User: What is the target, and how does the starting design sit on it?
Target sequence: QAPPQPAGRAARQKRQLDHGLAAVEAFRAREGHLDIRQRDTVTLDGEEFKVGQWLNNLRKRWDTLPEDHLQAVTAAGLTPLAQPAHPTSP
Starting design: SEELLRALAELLEEPDFEAIARGVENEDDIENVLSFAKENVEDIPEEYGVPAAKVKVEAYLNSDGELVIRVEYEGMSVVERFKLKKALR

The two are predicted to dock like this:
């Protein structure tokens, strides 16, 4: 069985990732797109979650994500660089 | 406790902190570092029987232009300093 300290770090990181991804899905459900900006927030479980700050931090640490985390954020539709999700056309 | 302070020191040494801190390019990024640090710190004290409210987190630029993350508990502190990829000053 795994030692408690390494498992405790992994469990914390997993919970934090899952919580942020839940916020991303809440944003998508509300807005219909994933063009999340620095100041964007969502209500998650009755509390404000600063999903824009979370996503910016995720992108800065993208290259250090373990493979399972990378697969989860990619499956959620997130990218390592901000991109317009819905181009505007005249 | 000594175990909590050691865990906090190990937290600040995780690669995610260096990656986020070195990527700071503006004041919004400093606020983002603080938010990340608080989020990560919040879960640790309770694992050691310490209320999260008793642990304080700060993030700021020092006079040398380095990003400092400071975590304080009961008058003791853990501090990490990071050189930025792109100087703000």
């Amino acid at each position: 069985q795994a030692p408690p300290q390494p498992a405790g770090r992994a469990a914390r990181q997993k919970r934090q990732l899952d919580h942020g991804l839940a916020a991303v899905e809440a944003f998508r459900a509300r807005e219909g797109h994933l063009d999340i900006r620095q100041r964007d927030t969502v209500t998650l479980d009755g509390e404000e979650f600063k999903v824009g700050q979370w996503l910016n931090n995720l992108r800065k640490r993208w290259d250090t994500l373990p493979e399972d985390h990378l697969q989860a954020v990619t499956a959620a539709g997130l990218t390592p660089l901000a991109q317009p999700a819905h181009p505007t056309s005249p | 406790s000594e175990e909590l302070l050691r865990a906090l020191a190990e937290l600040l040494e995780e690669p995610d902190f260096e990656a986020i801190a070195r990527g700071v390019e503006n004041e919004d990024d400093i606020e983002n570092v603080l938010s990340f640090a608080k989020e990560n710190v919040e879960d640790i004290p309770e694992e050691y029987g310490v209320p999260a409210a008793k642990v304080k987190v700060e993030a700021y630029l020092n006079s040398d232009g380095e990003l400092v993350i400071r975590v304080e508990y009961e008058g003791m502190s853990v501090v990490e300093r990071f050189k930025l990829k792109k100087a703000l000053r």

Advisor: The target is a helicase associated domain protein from Streptomyces, possibly just one domain of it, and the binder is an 89-residue minibinder. All structures here are modeled, so every effect on binding is a prediction, not a measurement.

The binder meets a positively charged, largely helical surface. Its loop residue E14 pairs with the target's R9 and R12 and hydrogen-bonds to Q13. From helix 2, D16, A19 and I20 lie against the target's R61, with I20 also touching N57 and K60. Along helix 3, D29 pairs with the target's K60, N32 hydrogen-bonds to Q38, Q53 and N57, and E47 pairs with R15. This design is the initial reference, the running best against which each variant is compared.

User: What does E14A+D16E+N32A+I44E do?

Advisor: It is predicted to weaken binding. A14 gives up the salt bridges to the target's R9 and R12, although E44 now pairs with both. E16 still touches the target's R61 but loses its salt bridge, and A32 cannot hydrogen-bond to Q38 or Q53. The new pairings apparently do not cover the combined losses.

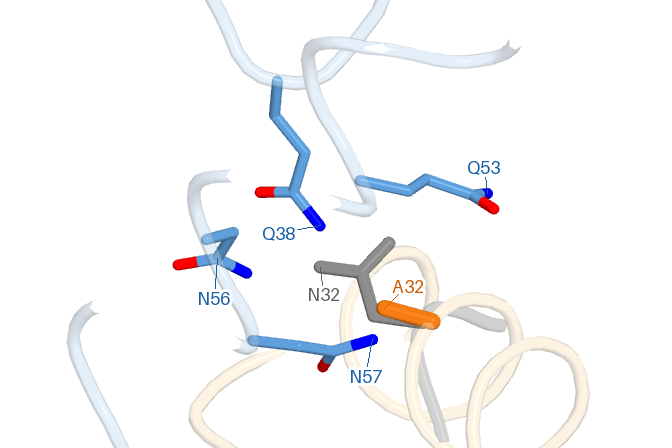
N32A near the target's Q38, Q53, N56 and N57, with the old side chain gray, the new one orange and target residues blue. In every panel, a dashed line is a polar contact in that particular model; the text counts only contacts that most of the models share.

User: And E31P, in helix 3?

Advisor: The variant ranks lower. Either residue only grazes the target's Q53, but the binder's D28 and D29 stop packing against Q38 and K60. Proline lacks a backbone NH and may distort this stretch of helix.

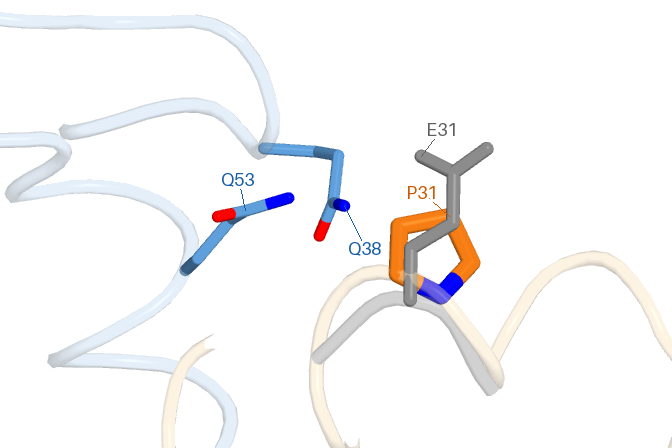
E31P beside the target's Q38 and Q53.

User: How does I20V+E31R+N40Q+D43E fare?

Advisor: The predicted effect is strongly negative. The model cannot place this variant reliably, so its contacts are unknown. Valine shortens the side chain lying on the target's N57, K60 and R61, while N40Q and D43E lengthen two that meet R12. Any of these, or the added positive charge, could contribute.

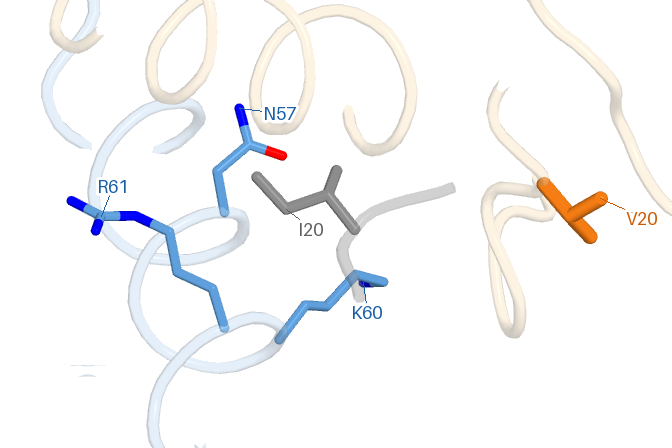
I20V laid onto the reference pose, with the target's N57, K60 and R61.

User: What about I20V+G23A+E47D+Y48T?

Advisor: It ranks far lower, with no dependable docking. Besides trimming I20, it adds a methyl group near the target's K60 and shortens the acid that reaches R15. Y48 has no lasting target contact, but replacing it might affect the fold.

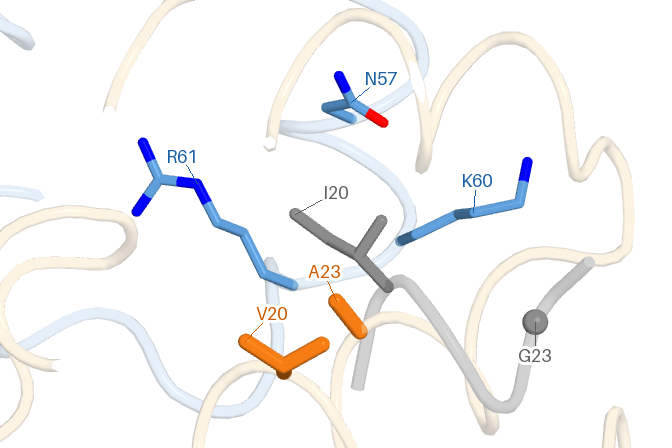
I20V and G23A on the reference pose, near the target's N57, K60 and R61.

User: What happens with S35N, in helix 3?

Advisor: It is predicted to improve binding. Serine hydrogen-bonds to the target's Q53, whereas asparagine packs against it, and the binder's E39 stops packing on Q16. The larger amide may fit Q53 better, though the contacts do not fully explain the gain. S35N is carried forward in the new reference.

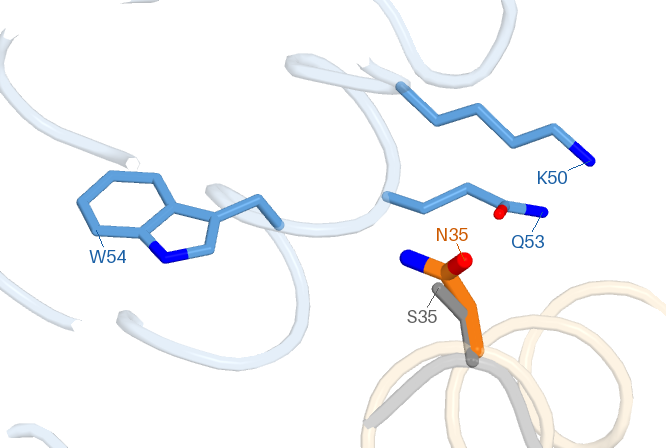
S35N with the target's K50, Q53 and W54.

User: How does E14I+D16G+E31R+F36T compare?

Advisor: It is far inferior by the score, and its placement is uncertain. It removes the acids paired with the target's R9, R12 and R61, plus the ring resting on N57 and R61. With E31R, the binder also becomes much less negative, probably a poor match for this surface.

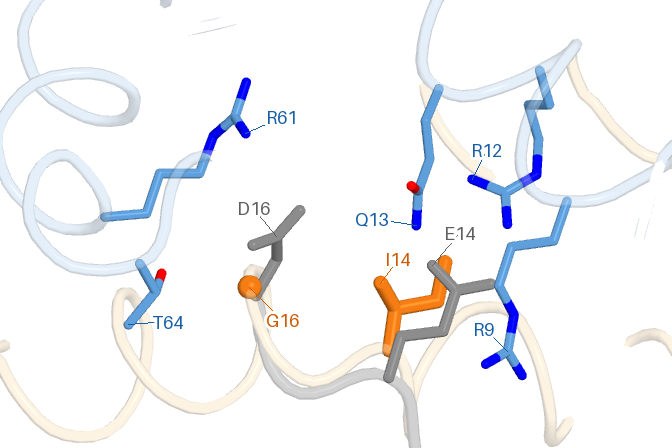
E14I and D16G on the reference pose, with the target's R9, R12, Q13, R61 and T64.

User: And I20V+F36Y+F82Y+L88F?

Advisor: This is predicted to impair binding severely, and no trustworthy pose emerges. The binder's I20 and F36 both cover the target's N57 and R61, so a smaller side chain and an added hydroxyl might spoil that fit. F82 and L88 make no stable target contact.

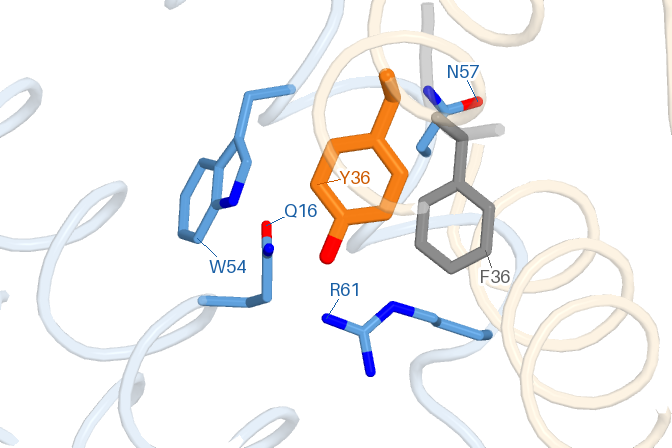
F36Y on the reference pose, among the target's Q16, W54, N57 and R61.

User: What does A19E+D28S+E31L+E39L give?

Advisor: A much lower rank, without a reliable complex. D28S removes a salt bridge to the target's R39, and E39L changes a residue hydrogen-bonded to Q16 through backbone. A19E puts an acid by the target's R61, which seems complementary but may crowd a spot where alanine fits.

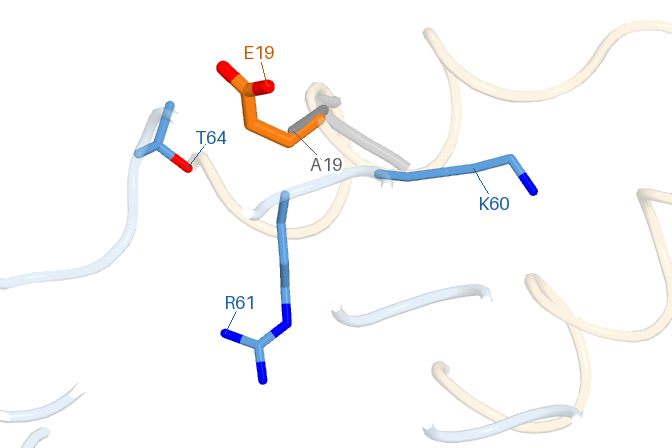
A19E on the reference pose, near the target's K60, R61 and T64.

User: What about E14S alone?

Advisor: It is predicted to weaken binding greatly. Short, neutral serine keeps none of the loop glutamate's contacts with the target's R9, R12 and Q13. The binder's E10 and E47 pick up salt bridges to R9 and R12, while N32 loses touch with N56. Acids elsewhere seem unable to replace one at position 14.

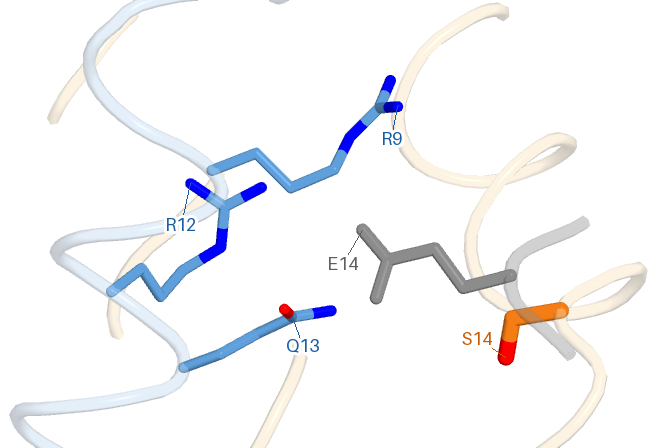
E14S with the target's R9, R12 and Q13.

User: How does I20V+N32E+N35D+E39K do?

Advisor: The predicted effect is very negative, and the binder's position is unresolved. Acids replace the amides facing the target's Q53, and glutamate cannot donate side-chain hydrogen bonds as N32 can. That may matter, but so may the charge reversal near the target's Q16 or the smaller residue 20.

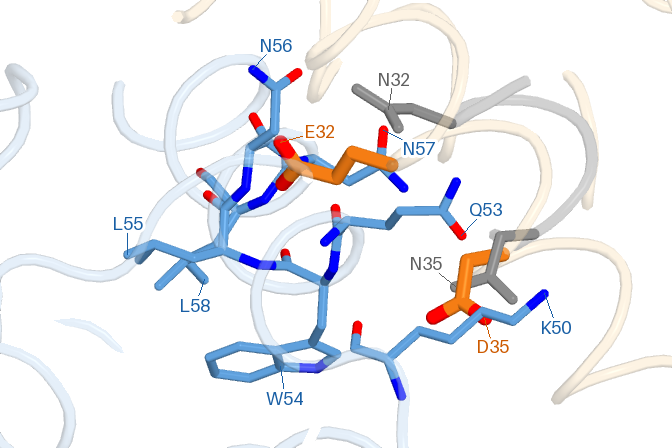
N32E and N35D on the reference pose, with target residues including Q53, N56 and N57.

User: And I20V+N32S+E39D+V71I?

Advisor: It ranks far lower, again without a credible pose. Three interface side chains shrink, including the one bonded to the target's Q38, Q53 and N56, while position 71 has no regular target contact. Every variant containing I20V so far fares badly, which casts suspicion on it without isolating it.

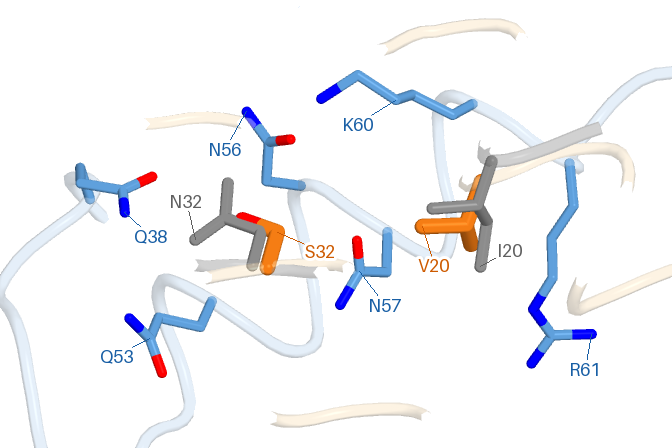
N32S and I20V on the reference pose, with the target's Q38, Q53, N56, N57, K60 and R61.

User: What is the outcome of E10R+E14I+N40V+I44V?

Advisor: It is predicted to impair binding sharply. I14 still packs against the target's R9 but forms no salt bridges, and V40 loses the hydrogen bond to R12. V44 keeps its contact with R12, while R10 brings positive charge near R9. Nonpolar contact alone appears insufficient for these arginines.

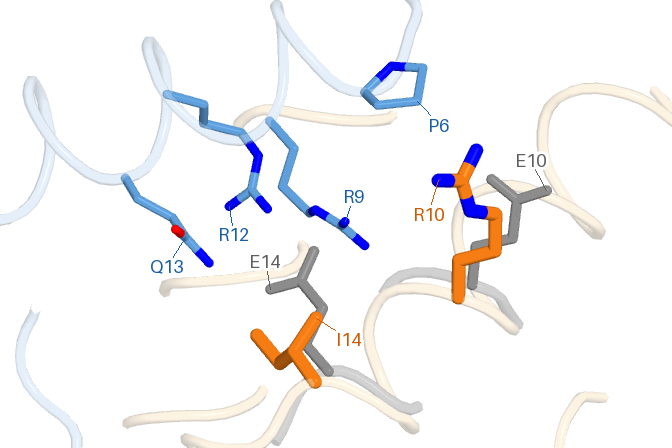
E14I and E10R near the target's P6, R9, R12 and Q13.

User: What about D16G+D28E+V33R+E39G?

Advisor: It is much inferior by the score and cannot be docked with confidence. D16G removes the partner of the target's R61, D28E lengthens the partner of R39, and V33R adds a large cation near N57. Two new glycines may also loosen the binder's helices.

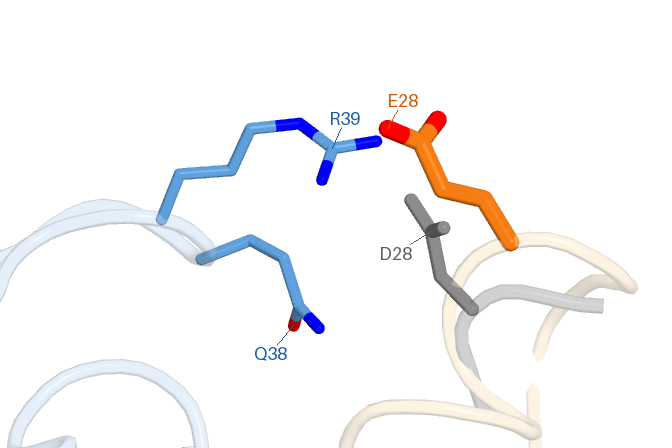
D28E on the reference pose, beside the target's Q38 and R39.

User: How does E10D+L11F+E14A+D16H rank?

Advisor: Far lower, with no well-defined pose. The binder's E10 and L11 only brush the target, so losing the acids that pair with its R9, R12 and R61 is the likelier cause.

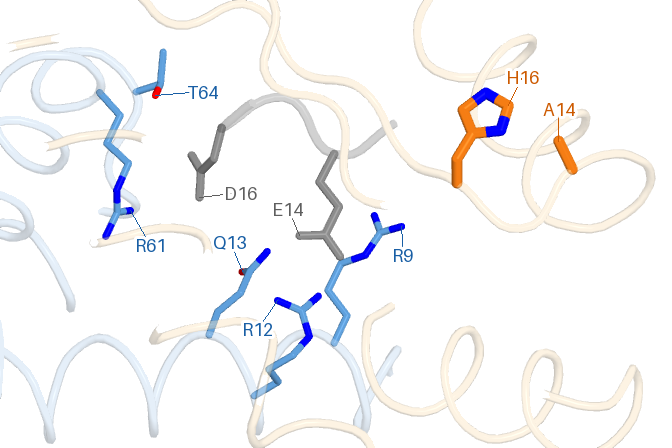
E14A and D16H on the reference pose, with the target's R9, R12, Q13, R61 and T64.

User: And E14Y?

Advisor: The predicted effect is negative. Tyrosine packs against the target's R9 and Q13 but lacks glutamate's salt bridges and hydrogen bond. The binder's E47 gains a pairing with R12, while N40 loses its bond to R12 and D28 its packing on Q38. The ring's packing may explain why the drop is smaller than with serine.

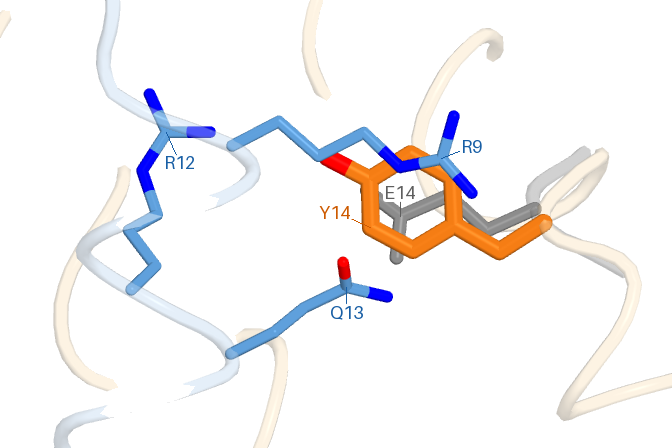
E14Y with the target's R9, R12 and Q13.

User: What does E14K+A19M+N32Q+I44Y do?

Advisor: It is predicted to weaken binding drastically, leaving the pose in doubt. Lysine probably repels the target's R9 and R12. The other substitutions add bulk against the target's R61, Q53 and R12, and their separate effects are unknown.

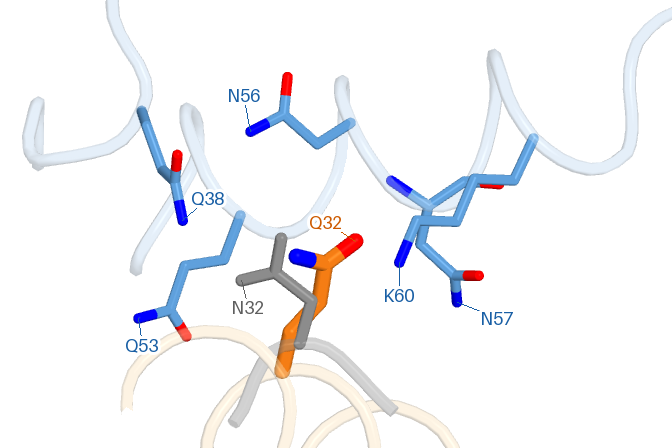
N32Q on the reference pose, with the target's Q38, Q53, N56, N57 and K60.

User: What about G23K, in helix 2?

Advisor: It ranks far lower, and the model finds no convincing placement. Glycine only skims the target's K60, so a lysine here may crowd or repel it, or strain the binder's own backbone.

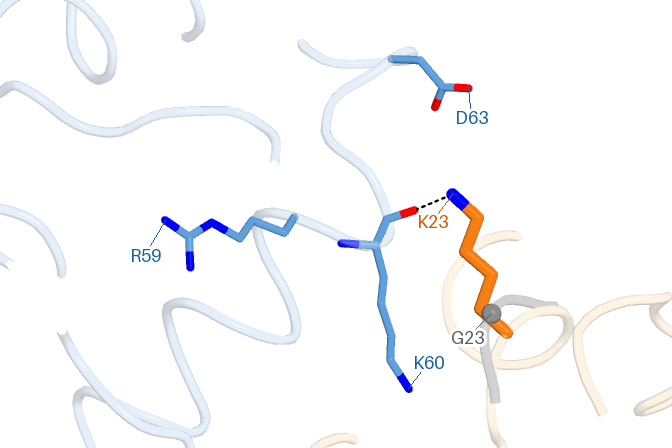
G23K on the reference pose, near the target's R59, K60 and D63.

User: How does E27R+N32S+V33F+A87P fare?

Advisor: It is predicted to strengthen binding. S32 retains the hydrogen bond to the target's Q38, the packing on Q53 and the backbone-mediated bond to N57, but drops the bonds to Q53 and N56. The binder's D28 trades packing on Q38 for a backbone hydrogen bond, and D29 also bonds to Q38.

F33, like valine, only grazes the target's N57, and positions 27 and 87 have no persistent contact. Helix 3 may settle better against Q38, but no single substitution can take the credit, and N32S also appears in an earlier, low-ranking variant. All four join the reference.

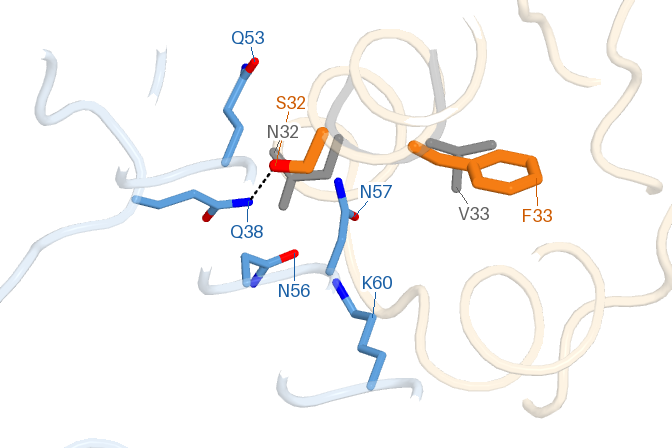
N32S and V33F with the target's Q38, Q53, N56, N57 and K60.

User: And Y60F, in the binder's first strand?

Advisor: Predicted binding is essentially unchanged. Neither ring makes lasting contact with the target, so the hydroxyl seems unimportant to the interface. The reference keeps tyrosine.

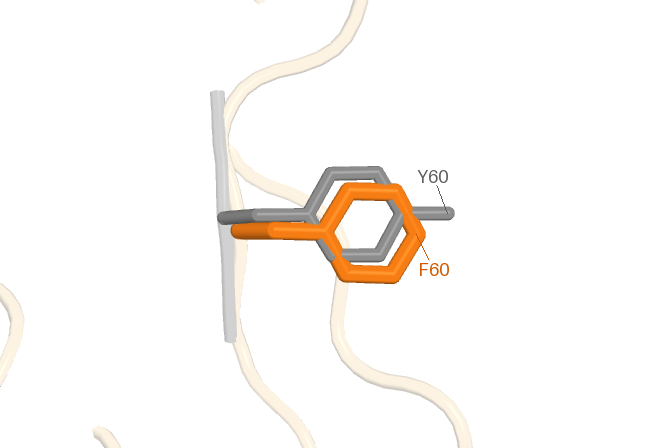
Y60F, with no target residue close enough to be drawn.

User: Which design is best overall, and what does this target want?

Advisor: The best carries E27R+N32S+V33F+S35N+A87P. It ranks higher than the start, and its interface is modeled with confidence.
Final design: SEELLRALAELLEEPDFEAIARGVENRDDIESFLNFAKENVEDIPEEYGVPAAKVKVEAYLNSDGELVIRVEYEGMSVVERFKLKKPLR

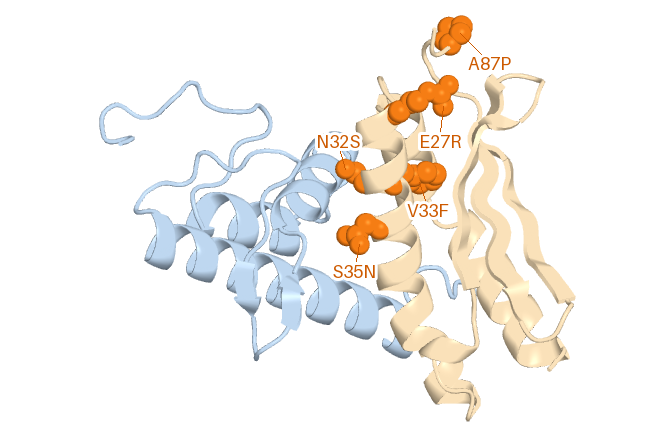
The final complex, with the target pale blue, the binder pale orange and side chains that differ from the start as orange spheres.

The predictions favor acids placed against the target's basic residues. The clearest case is the binder's E14, facing R9 and R12, where both single replacements rank lower. The best design also pairs its D16 with R61, D28 with R39, D29 with K60 and D43 with R15.

Between these charges, they favor keeping the binder's nonpolar A19, I20 and F36 over the target's N57 and R61, although none is tested alone. Compact polar side chains suit helix 3: serine or asparagine at 32 by the target's Q38, asparagine at 35 against Q53, and N40 bonding to R12 and Q16.

They argue against losing the acid at binder position 14, putting lysine at 23 or proline at 31 and, less certainly, shrinking I20 or removing the charge of D16.